The target was a leucine zipper domain-containing protein from Gammaproteobacteria, possibly just one domain of it: MNSHKHARLTPMGRALLVSRVLEMGWTVVAASHAAGISCRTGYKWLARFKAEGPSGLLDRSSRPRRMPRAMSAEEQSNLELLRRQRWPLWRIAMRAGRGMGTVSRCMKRLGLSRLASLEP

The starting binder was a nanobody of 117 residues: QVQLQESGGGLVQAGGSLRLSCKASGITSGSYIVTWYRQAPGKERELVALILIRGATATVDSVKGRFTISRDNVQNTVYLEMNNLKPEDTAVYYCNALNSIEGREYWGQGTQVTVSS

Modelled complex:
């Protein structure tokens, strides 16, 4: 089955998602579902909005900031060990030299997205 | 039936100012995110500025500090104040309203802005 979950949200789609959650009181799950994206991507846009305001919803530099790379099983195991030590995702990403999205997807695949609900 | 009408475009010298208006009619319910787009000849339409339901705003870097978006909820009108205009700002400017509940978009027909040097 083809899925729209990997489609890039436009700035308008990001604004709609953020507005539904923060201005209209929708859950992140509901807003993300309606936008055709994962909940993780939904939380990413909300975090960016909270950190940067509405400007965080606009397109960033057209220059690639990260090139996609497959994560080896060994790398994945190392990230798992850090997560089980209750590291927040941002700290794991910094240590590993990986983007937050890459680490988040890895944790989701491992079932560890919610294991570390503690904040740093 | 929601209808959007842009106005305020025209010919202006570089360094000049214009204020675009986007007046909405036929609004019966819902809360709207409003966005200004522009499309220059030979280019793809690009976002310029947006305003959220509660009034938070953003503008793209190329117009930051020069363009301001604002809303008058009494008149159901959104404005784009454009200052220090440059020839690169020449485009047809479009207003878009997005109903946050339904997710439905409405577009105006556009207003031409031409900035001469």
């Amino acid at each position: 089955m083809n899925s729209h979950k990997h489609a890039r949200l436009t700035p308008m789609g990001r604004a709609l998602l953020v507005s539904r959650v923060l201005e209209m009181g929708w859950t992140v799950v509901a807003a993300s579902h309606a936008a055709g994206i994962s909940c993780r991507t939904g939380y990413k846009w909300l975090a960016r909005f909270k950190a940067e305001g509405p400007s965080g919803l606009l397109d960033r530099s057209s220059r690639p900031r990260r090139m996609p790379r497959a994560m080896s099983a060994e790398e994945q195991s190392n990230l798992e060990l850090l997560r089980r030590q209750r590291w927040p995702l941002w700290r794991i990403a910094m240590r590993a030299g990986r983007g937050m999205g890459t680490v988040s997807r890895c944790m989701k695949r491992l079932g560890l997205s919610r294991l570390a609900s503690l904040e740093p | 039936q929601v209808q959007l009408q842009e106005s305020g475009g025209g010919l202006v010298q570089a360094g000049g100012s214009l204020r675009l208006s986007c007046k909405a009619s036929g609004i019966t319910s819902g809360s709207y995110i409003v966005t200004w787009y522009r499309q220059a000849p030979g280019k793809e339409r690009e976002l310029v500025a947006l305003i959220l339901i509660r009034g938070a705003t953003a503008t793209v870097d190329s117009v930051k500090g020069r363009f301001t978006i604002s809303r008058d909820n009494v008149q159901n009108t959104v404005y784009l104040e454009m200052n220090n205009l440059k020839p690169e700002d020449t485009a047809v400017y479009y207003c878009n309203a997005l109903n946050s509940i339904e997710g439905r978009e409405y577009w105006g027909q556009g207003t031409q802005v031409t900035v001469s040097s």

Residues are numbered sequentially along each chain, without an antibody numbering scheme. Every structure and every change in binding described here came from computation, and none was checked by measurement.

The site was mostly helical. One stretch of the target supplied nonpolar Pro11, Met12, Ala15, Leu16 and Met24, interspersed with polar Ser19, Arg20 and Glu23. Another supplied Phe49, Pro54 and Leu58. The nanobody met this surface with all three of its binding loops: Ile33 and Thr35 in CDR1, several residues from Leu52 to Ala58 in CDR2, and Leu98, Ser100 and Ile101 in CDR3. Its framework added Leu47. Each trial was built on the best design so far, the current lead, and compared with it.

The first trial changed leucine 52 to phenylalanine in CDR2, where the leucine had rested against the target's Ala15, Glu23 and Phe49. Predicted affinity rose, and this design became the current lead. The ring kept those neighbors and also reached the target's Val18, Ser19, Pro54 and Leu57, although the binder's Ile53 lost contact with target Met24. The larger, flat side chain probably filled a mostly hydrophobic hollow that leucine had only partly occupied.

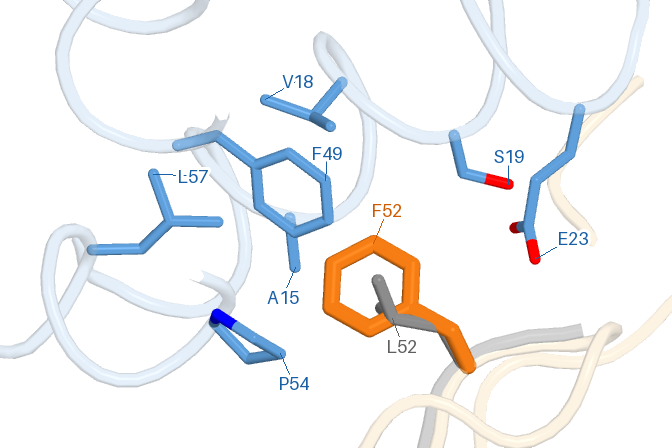
Leucine 52 (gray) to phenylalanine (orange), with the old binder laid onto the new pose and target Ala15, Val18, Phe49, Pro54 and Leu57 in blue. In every panel, a dashed line is a polar contact in that particular model; the text goes by what most predictions agree on, which may be fewer bonds.

Next came phenylalanine 52 to aspartate, putting a short acid where the ring had bridged both stretches of the site. Predicted affinity fell sharply, and phenylalanine stayed. The variant could not be placed reliably on the target, so its contacts were unknown. Burying a negative charge among nonpolar groups, close to the target's acidic Glu23, would plausibly be costly.

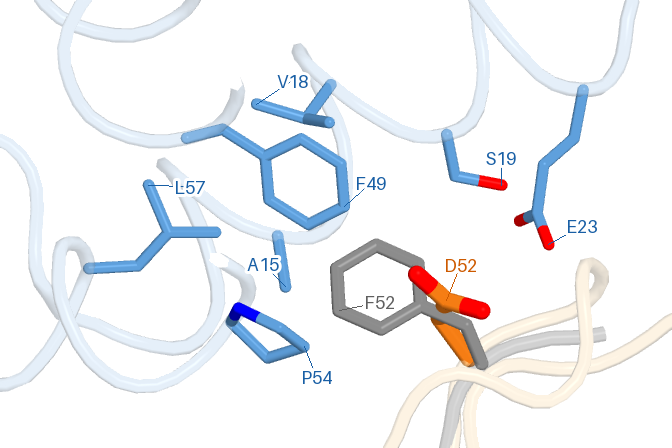
Phenylalanine 52 to aspartate, with the variant laid onto the earlier pose beside target Val18, Glu23, Phe49 and Leu57.

In CDR3, the next substitution was serine 100 to proline. The serine had hydrogen-bonded to the target's Ser19, touched Met24 and bonded through its backbone to Arg20. Predicted affinity was about the same, so the current lead was unchanged. Proline preserved the Arg20 and Met24 interactions but lost the bond to Ser19. Either that bond contributed little, or a stiffer loop made up for it.

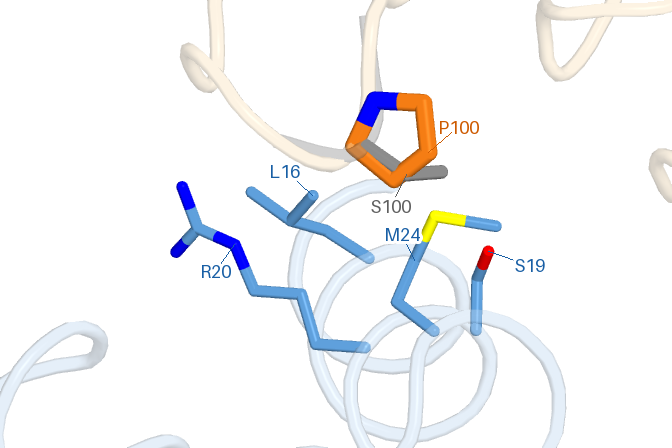
Serine 100 to proline, shown with target Leu16, Ser19, Arg20 and Met24.

Changing phenylalanine 52 to isoleucine put a branched aliphatic group in place of the ring that had spanned from target Ala15 to Leu57. Predicted affinity was lower. Isoleucine retained only the contact with target Phe49, and the nanobody shifted, picking up contacts elsewhere but losing the hydrogen bonds from its Ile53 to target Glu23 and its Ser100 to target Ser19. Hydrophobicity without the ring's reach seemed insufficient.

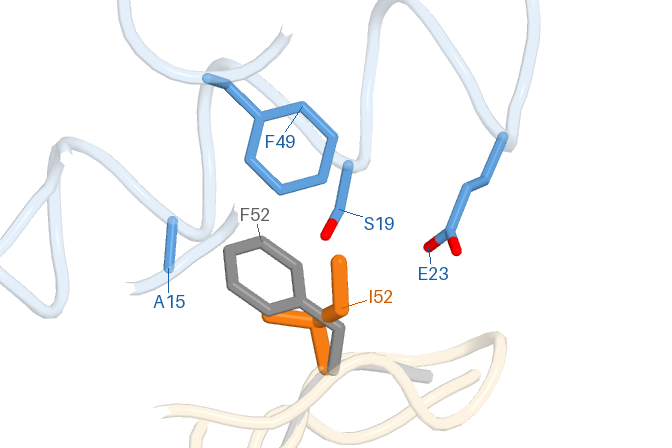
Phenylalanine 52 to isoleucine, with the old binder laid onto the new pose near target Ala15, Ser19, Glu23 and Phe49.

A trial in CDR1 changed isoleucine 33 to valine, trimming one carbon from a side chain that lay against the target's Ala15 and Ser19. Predicted affinity fell steeply. Valine only grazed those residues, and the pose moved toward target Met94. The binder's Phe52 lost target Glu23 and Phe49, and its Ile53 lost the backbone bond to Glu23. Isoleucine may have served as a spacer that kept CDR2 seated.

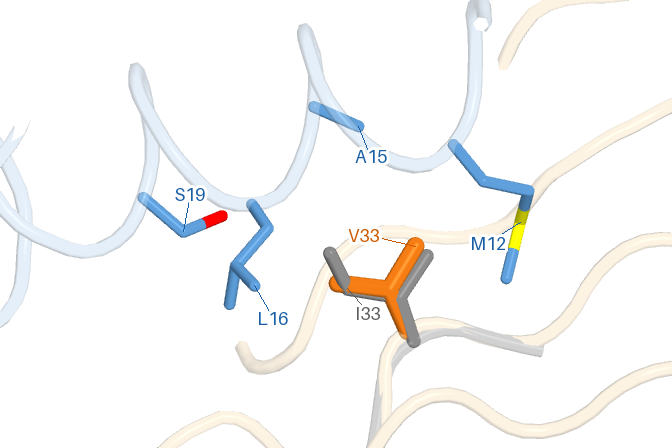
Isoleucine 33 to valine, with the old binder laid onto the new pose near target Met12, Ala15, Leu16 and Ser19.

The substitution of phenylalanine 52 to tyrosine added a hydroxyl to the ring, whose neighbors included the target's Val18, Phe49 and Leu57. Predicted affinity was far lower. Tyrosine lost those hydrophobic partners while still touching target Ala15, Ser19, Glu23 and Pro54. A buried hydroxyl needs both room and a hydrogen-bonding partner, and the hollow probably could not provide them.

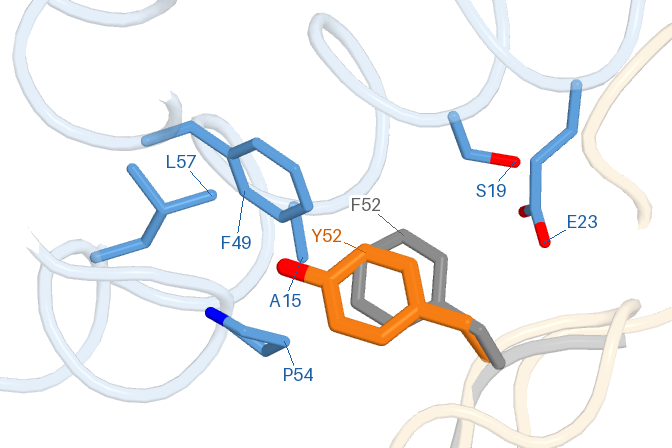
Phenylalanine 52 to tyrosine, with the old binder laid onto the new pose among target Ala15, Ser19, Phe49 and Leu57.

Then came leucine 98 to isoleucine, at a CDR3 position that touched the target's Met12 and Leu16. Predicted affinity hardly moved, and leucine was retained. Isoleucine held on to Leu16 but lost Met12, while a shift in pose brought the binder's Ile33 against target Leu16. One hydrophobic contact may simply have been traded for another.

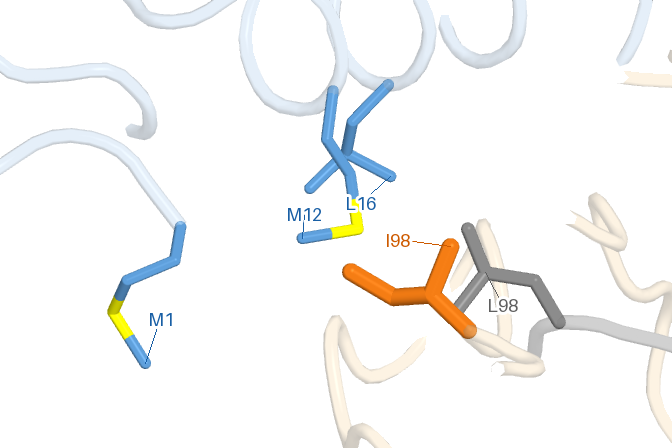
Leucine 98 to isoleucine, shown with target Met1, Met12 and Leu16.

The following trial changed threonine 57 to proline in CDR2. The threonine had only brushed the target's Pro54 and Met94. Predicted affinity held roughly steady, and the substitution was not carried forward. Proline made just a glancing contact with target Pro54, suggesting that this side chain contributed little and that the loop could accept a restricted backbone here.

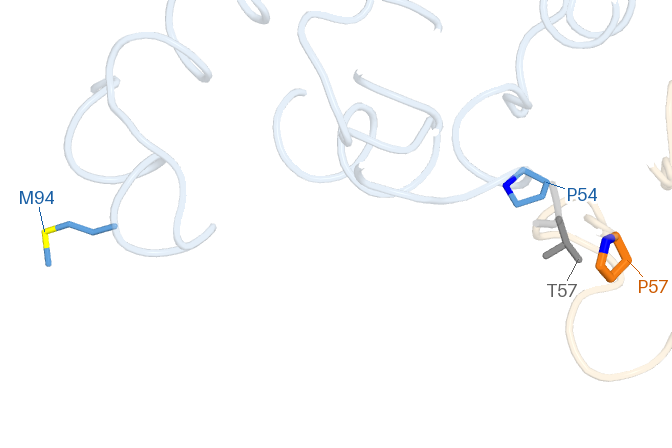
Threonine 57 to proline, shown with target Pro54 and Met94.

With phenylalanine 52 to lysine, a flexible, positively charged chain replaced a ring that had touched the target's Glu23 as well as its hydrophobic hollow. Predicted affinity fell a long way, and no dependable model of the complex emerged. Any attraction to Glu23 was presumably too small to repay losing the ring and stripping water from a charge.

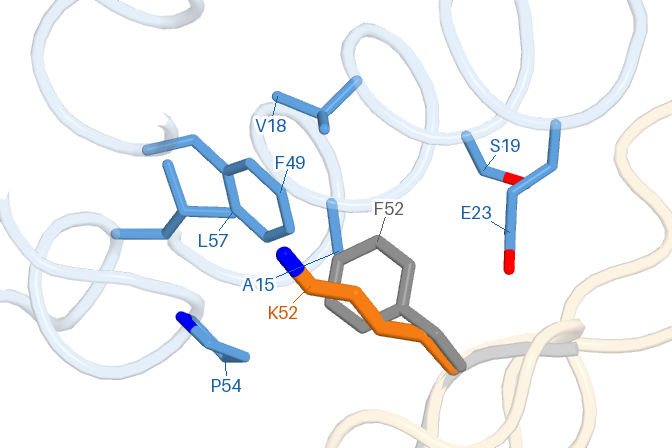
Phenylalanine 52 to lysine, with the variant laid onto the earlier pose beside target Val18, Glu23, Phe49 and Leu57.

The next substitution, glycine 103 to serine, added a small polar side chain where CDR3 skimmed the target's Leu16 and Arg20. Predicted affinity fell. Serine made the same faint contacts, so the interface offered no explanation. One possibility was that the loop relied on backbone angles that glycine adopts more easily than other residues.

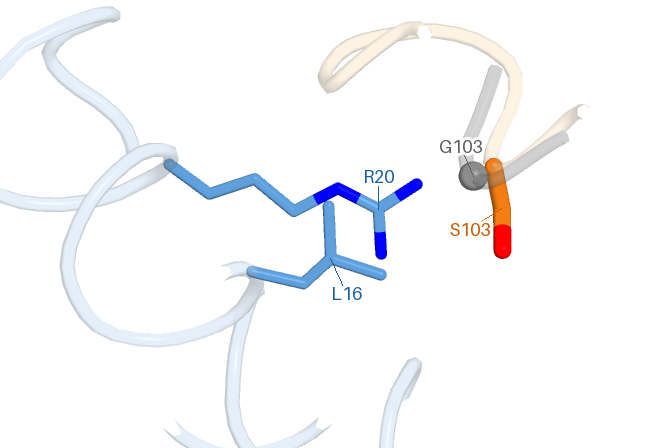
Glycine 103 to serine, shown with target Leu16 and Arg20.

Nearby, isoleucine 101 to arginine altered a residue that leaned on the target's Met24 and bonded through its backbone to Arg20. Predicted affinity was essentially unchanged, and isoleucine stayed. Arginine kept both interactions, although the binder's Arg54 lost its hydrogen bond to the backbone of target Glu23. The hydrocarbon stem of arginine probably stood in for isoleucine.

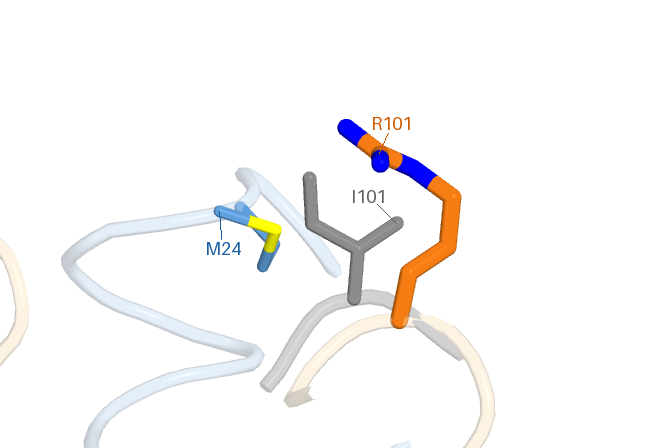
Isoleucine 101 to arginine, shown with target Met24.

Another trial changed phenylalanine 52 to tryptophan, enlarging the ring that sat among the target's Ala15, Val18, Phe49 and Leu57. Predicted affinity was much lower. Tryptophan formed a hydrogen bond to the backbone of target Ala15 and kept most of the old neighbors, but no longer reached Val18 or Phe49. Tyrosine had lost these too, suggesting that neither larger ring could settle as deeply as phenylalanine.

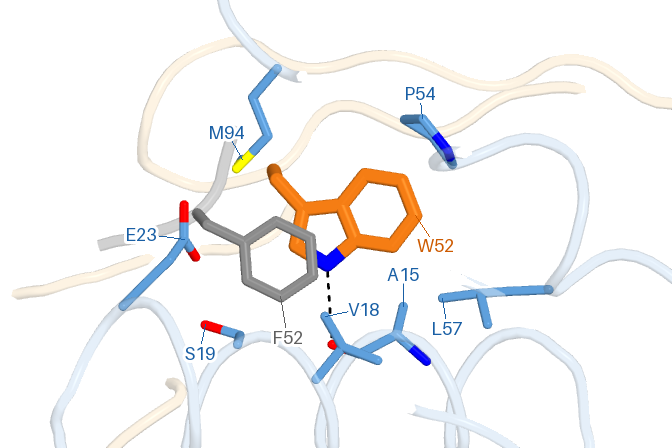
Phenylalanine 52 to tryptophan, shown with target Ala15, Val18, Ser19, Glu23, Pro54 and Leu57.

Changing serine 100 to lysine lengthened the small residue that had met the target's Ser19, Arg20 and Met24. Predicted affinity came out lower. Lysine formed a salt bridge with target Glu23, lay along Leu16, Ser19 and Met24, and kept the backbone bond to Arg20. However, the pose shifted, and the binder's Phe52 lost target Ser19 and Glu23. Making room for the long chain apparently cost more than the salt bridge returned.

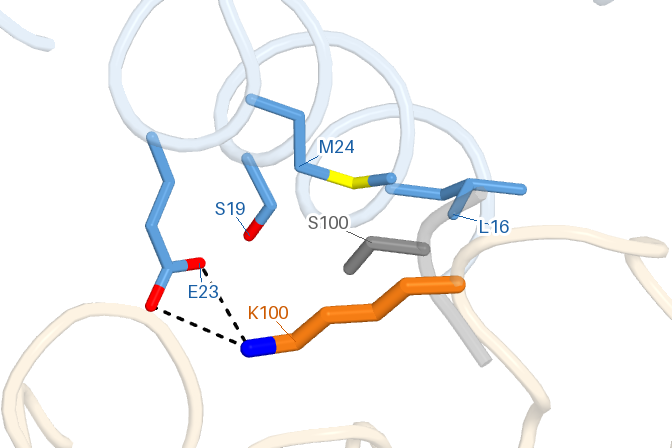
Serine 100 to lysine, shown with target Leu16, Ser19, Glu23 and Met24.

Serine 100 to methionine placed a long, uncharged chain at the same spot, removing the hydroxyl beside target Ser19. Predicted affinity fell markedly. Methionine touched the target's Leu16, Ser19, Arg20 and Met24 and kept the backbone bond, so the contacts alone did not explain so large a loss. Proline had given up the Ser19 bond without penalty, which made crowding the likelier cause.

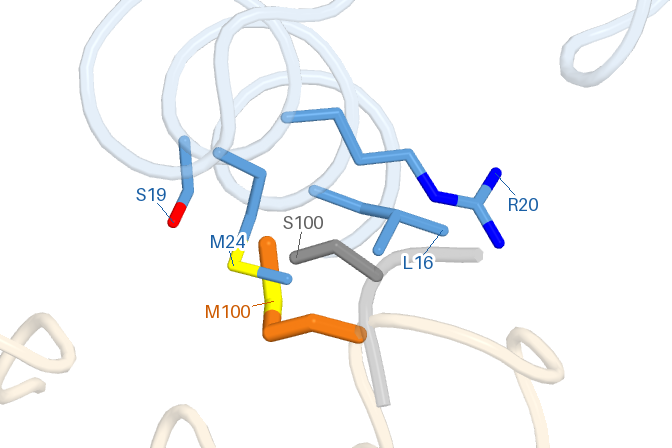
Serine 100 to methionine, shown with target Leu16, Ser19, Arg20 and Met24.

Next, glycine 103 to tyrosine introduced a large ring where the binder had made only light contact with target Leu16 and Arg20. Predicted affinity was lower. Tyrosine hydrogen-bonded to Arg20 and reached the target's Leu16, Ala34 and Ala35, but the nanobody moved and its Phe52 lost target Pro54 and Leu57. Since serine had also lowered predicted affinity, the loop may have needed glycine itself, with the ring additionally disturbing the pose.

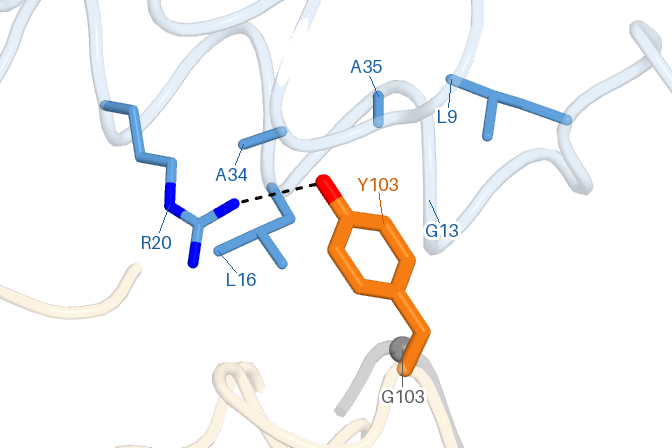
Glycine 103 to tyrosine, with the old binder laid onto the new pose near target Leu16, Arg20, Ala34 and Ala35.

Back in CDR2, alanine 58 to glycine removed a methyl group that had rested on the target's Pro54 and Leu58. Predicted affinity was higher, and this design, still carrying Phe52, became the current lead. Glycine itself made little contact, but the pose adjusted. The binder's Leu50 now met target Pro54 and Leu58, and the backbone of its Thr59 hydrogen-bonded to target Ser55. Losing the methyl probably let the surrounding strands settle closer.

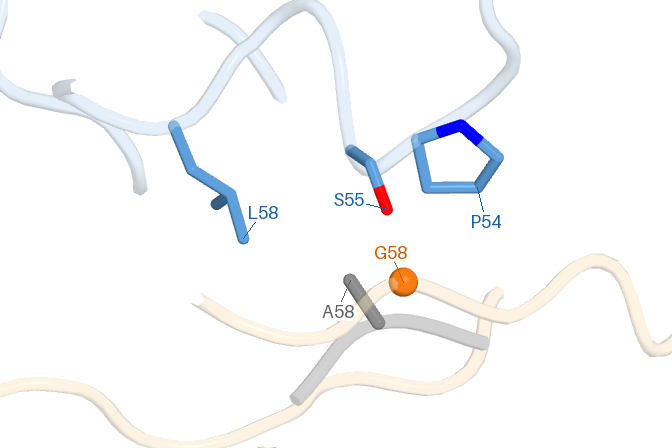
Alanine 58 to glycine, shown with target Pro54, Ser55 and Leu58.

On that background, threonine 35 to valine swapped a hydroxyl for a methyl in a CDR1 residue touching target Met12. Predicted affinity stayed about level, and threonine was kept. Valine maintained the contact, and a shift brought the binder's Tyr37 against the same methionine. The two similarly shaped side chains seemed to serve equally well.

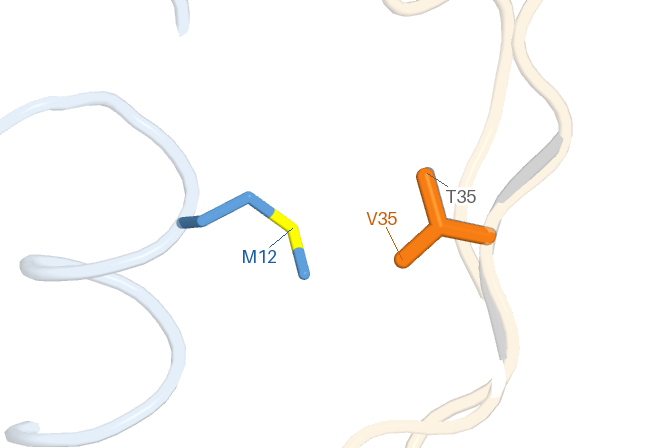
Threonine 35 to valine, with the old binder laid onto the new pose beside target Met12.

The substitution of isoleucine 101 to glutamate put an acid at the position that touched target Met24 and bonded to Arg20. Predicted affinity showed little change, leaving the current lead in place. Glutamate kept the backbone bond, lost Met24 and formed no salt bridge with Arg20. Together with the arginine variant, this suggested that the position worked mainly through its backbone.

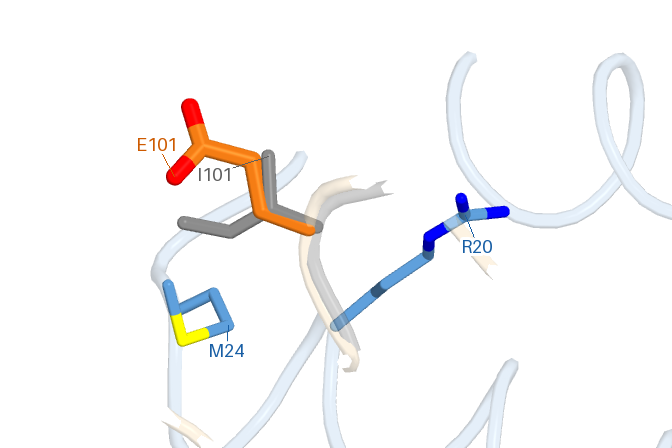
Isoleucine 101 to glutamate, with the old binder laid onto the new pose beside target Arg20 and Met24.

The best design overall combined leucine 52 to phenylalanine with alanine 58 to glycine. Its predicted affinity was far higher than that of the starting nanobody, and its interface was modelled with confidence.

Its sequence was: QVQLQESGGGLVQAGGSLRLSCKASGITSGSYIVTWYRQAPGKERELVALIFIRGATGTVDSVKGRFTISRDNVQNTVYLEMNNLKPEDTAVYYCNALNSIEGREYWGQGTQVTVSS

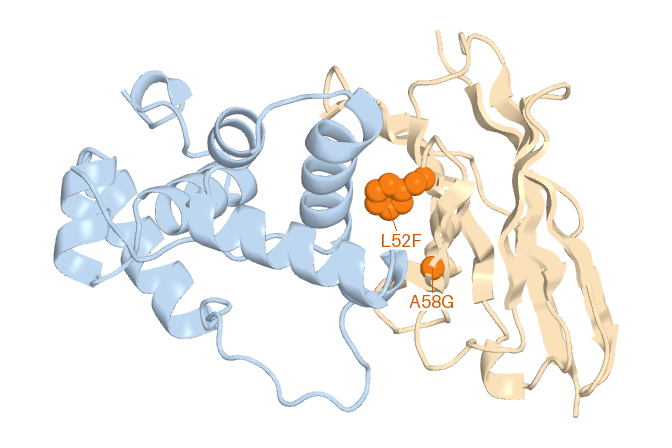
The whole final complex, with the target in pale blue, the binder in pale orange and the changed binder residues, Phe52 and Gly58, as orange spheres.

Against this target, the predictions favored, above all, phenylalanine at binder position 52, reaching the target's Val18, Phe49 and Leu57. Aliphatic, charged and larger aromatic residues all did worse there. They also favored isoleucine over the shorter valine at binder position 33, and glycine at 58, which appeared to let the binder's Leu50 and Thr59 engage the target. Backbone hydrogen bonds completed the modelled interface, running from the binder's Ile53 and Arg54 to target Glu23, and from its Ser100 and Ile101 to target Arg20.

In CDR3, the predictions favored a compact residue at position 100, serine or proline, and glycine at 103. Binder positions 35, 57, 98 and 101 tolerated the substitutions tried without gaining from them. The changes to avoid were polarity at 52 and added bulk at 100 or 103, where even a new hydrogen bond or salt bridge came with lower predicted affinity when the binder's residue 52 lost part of its fit.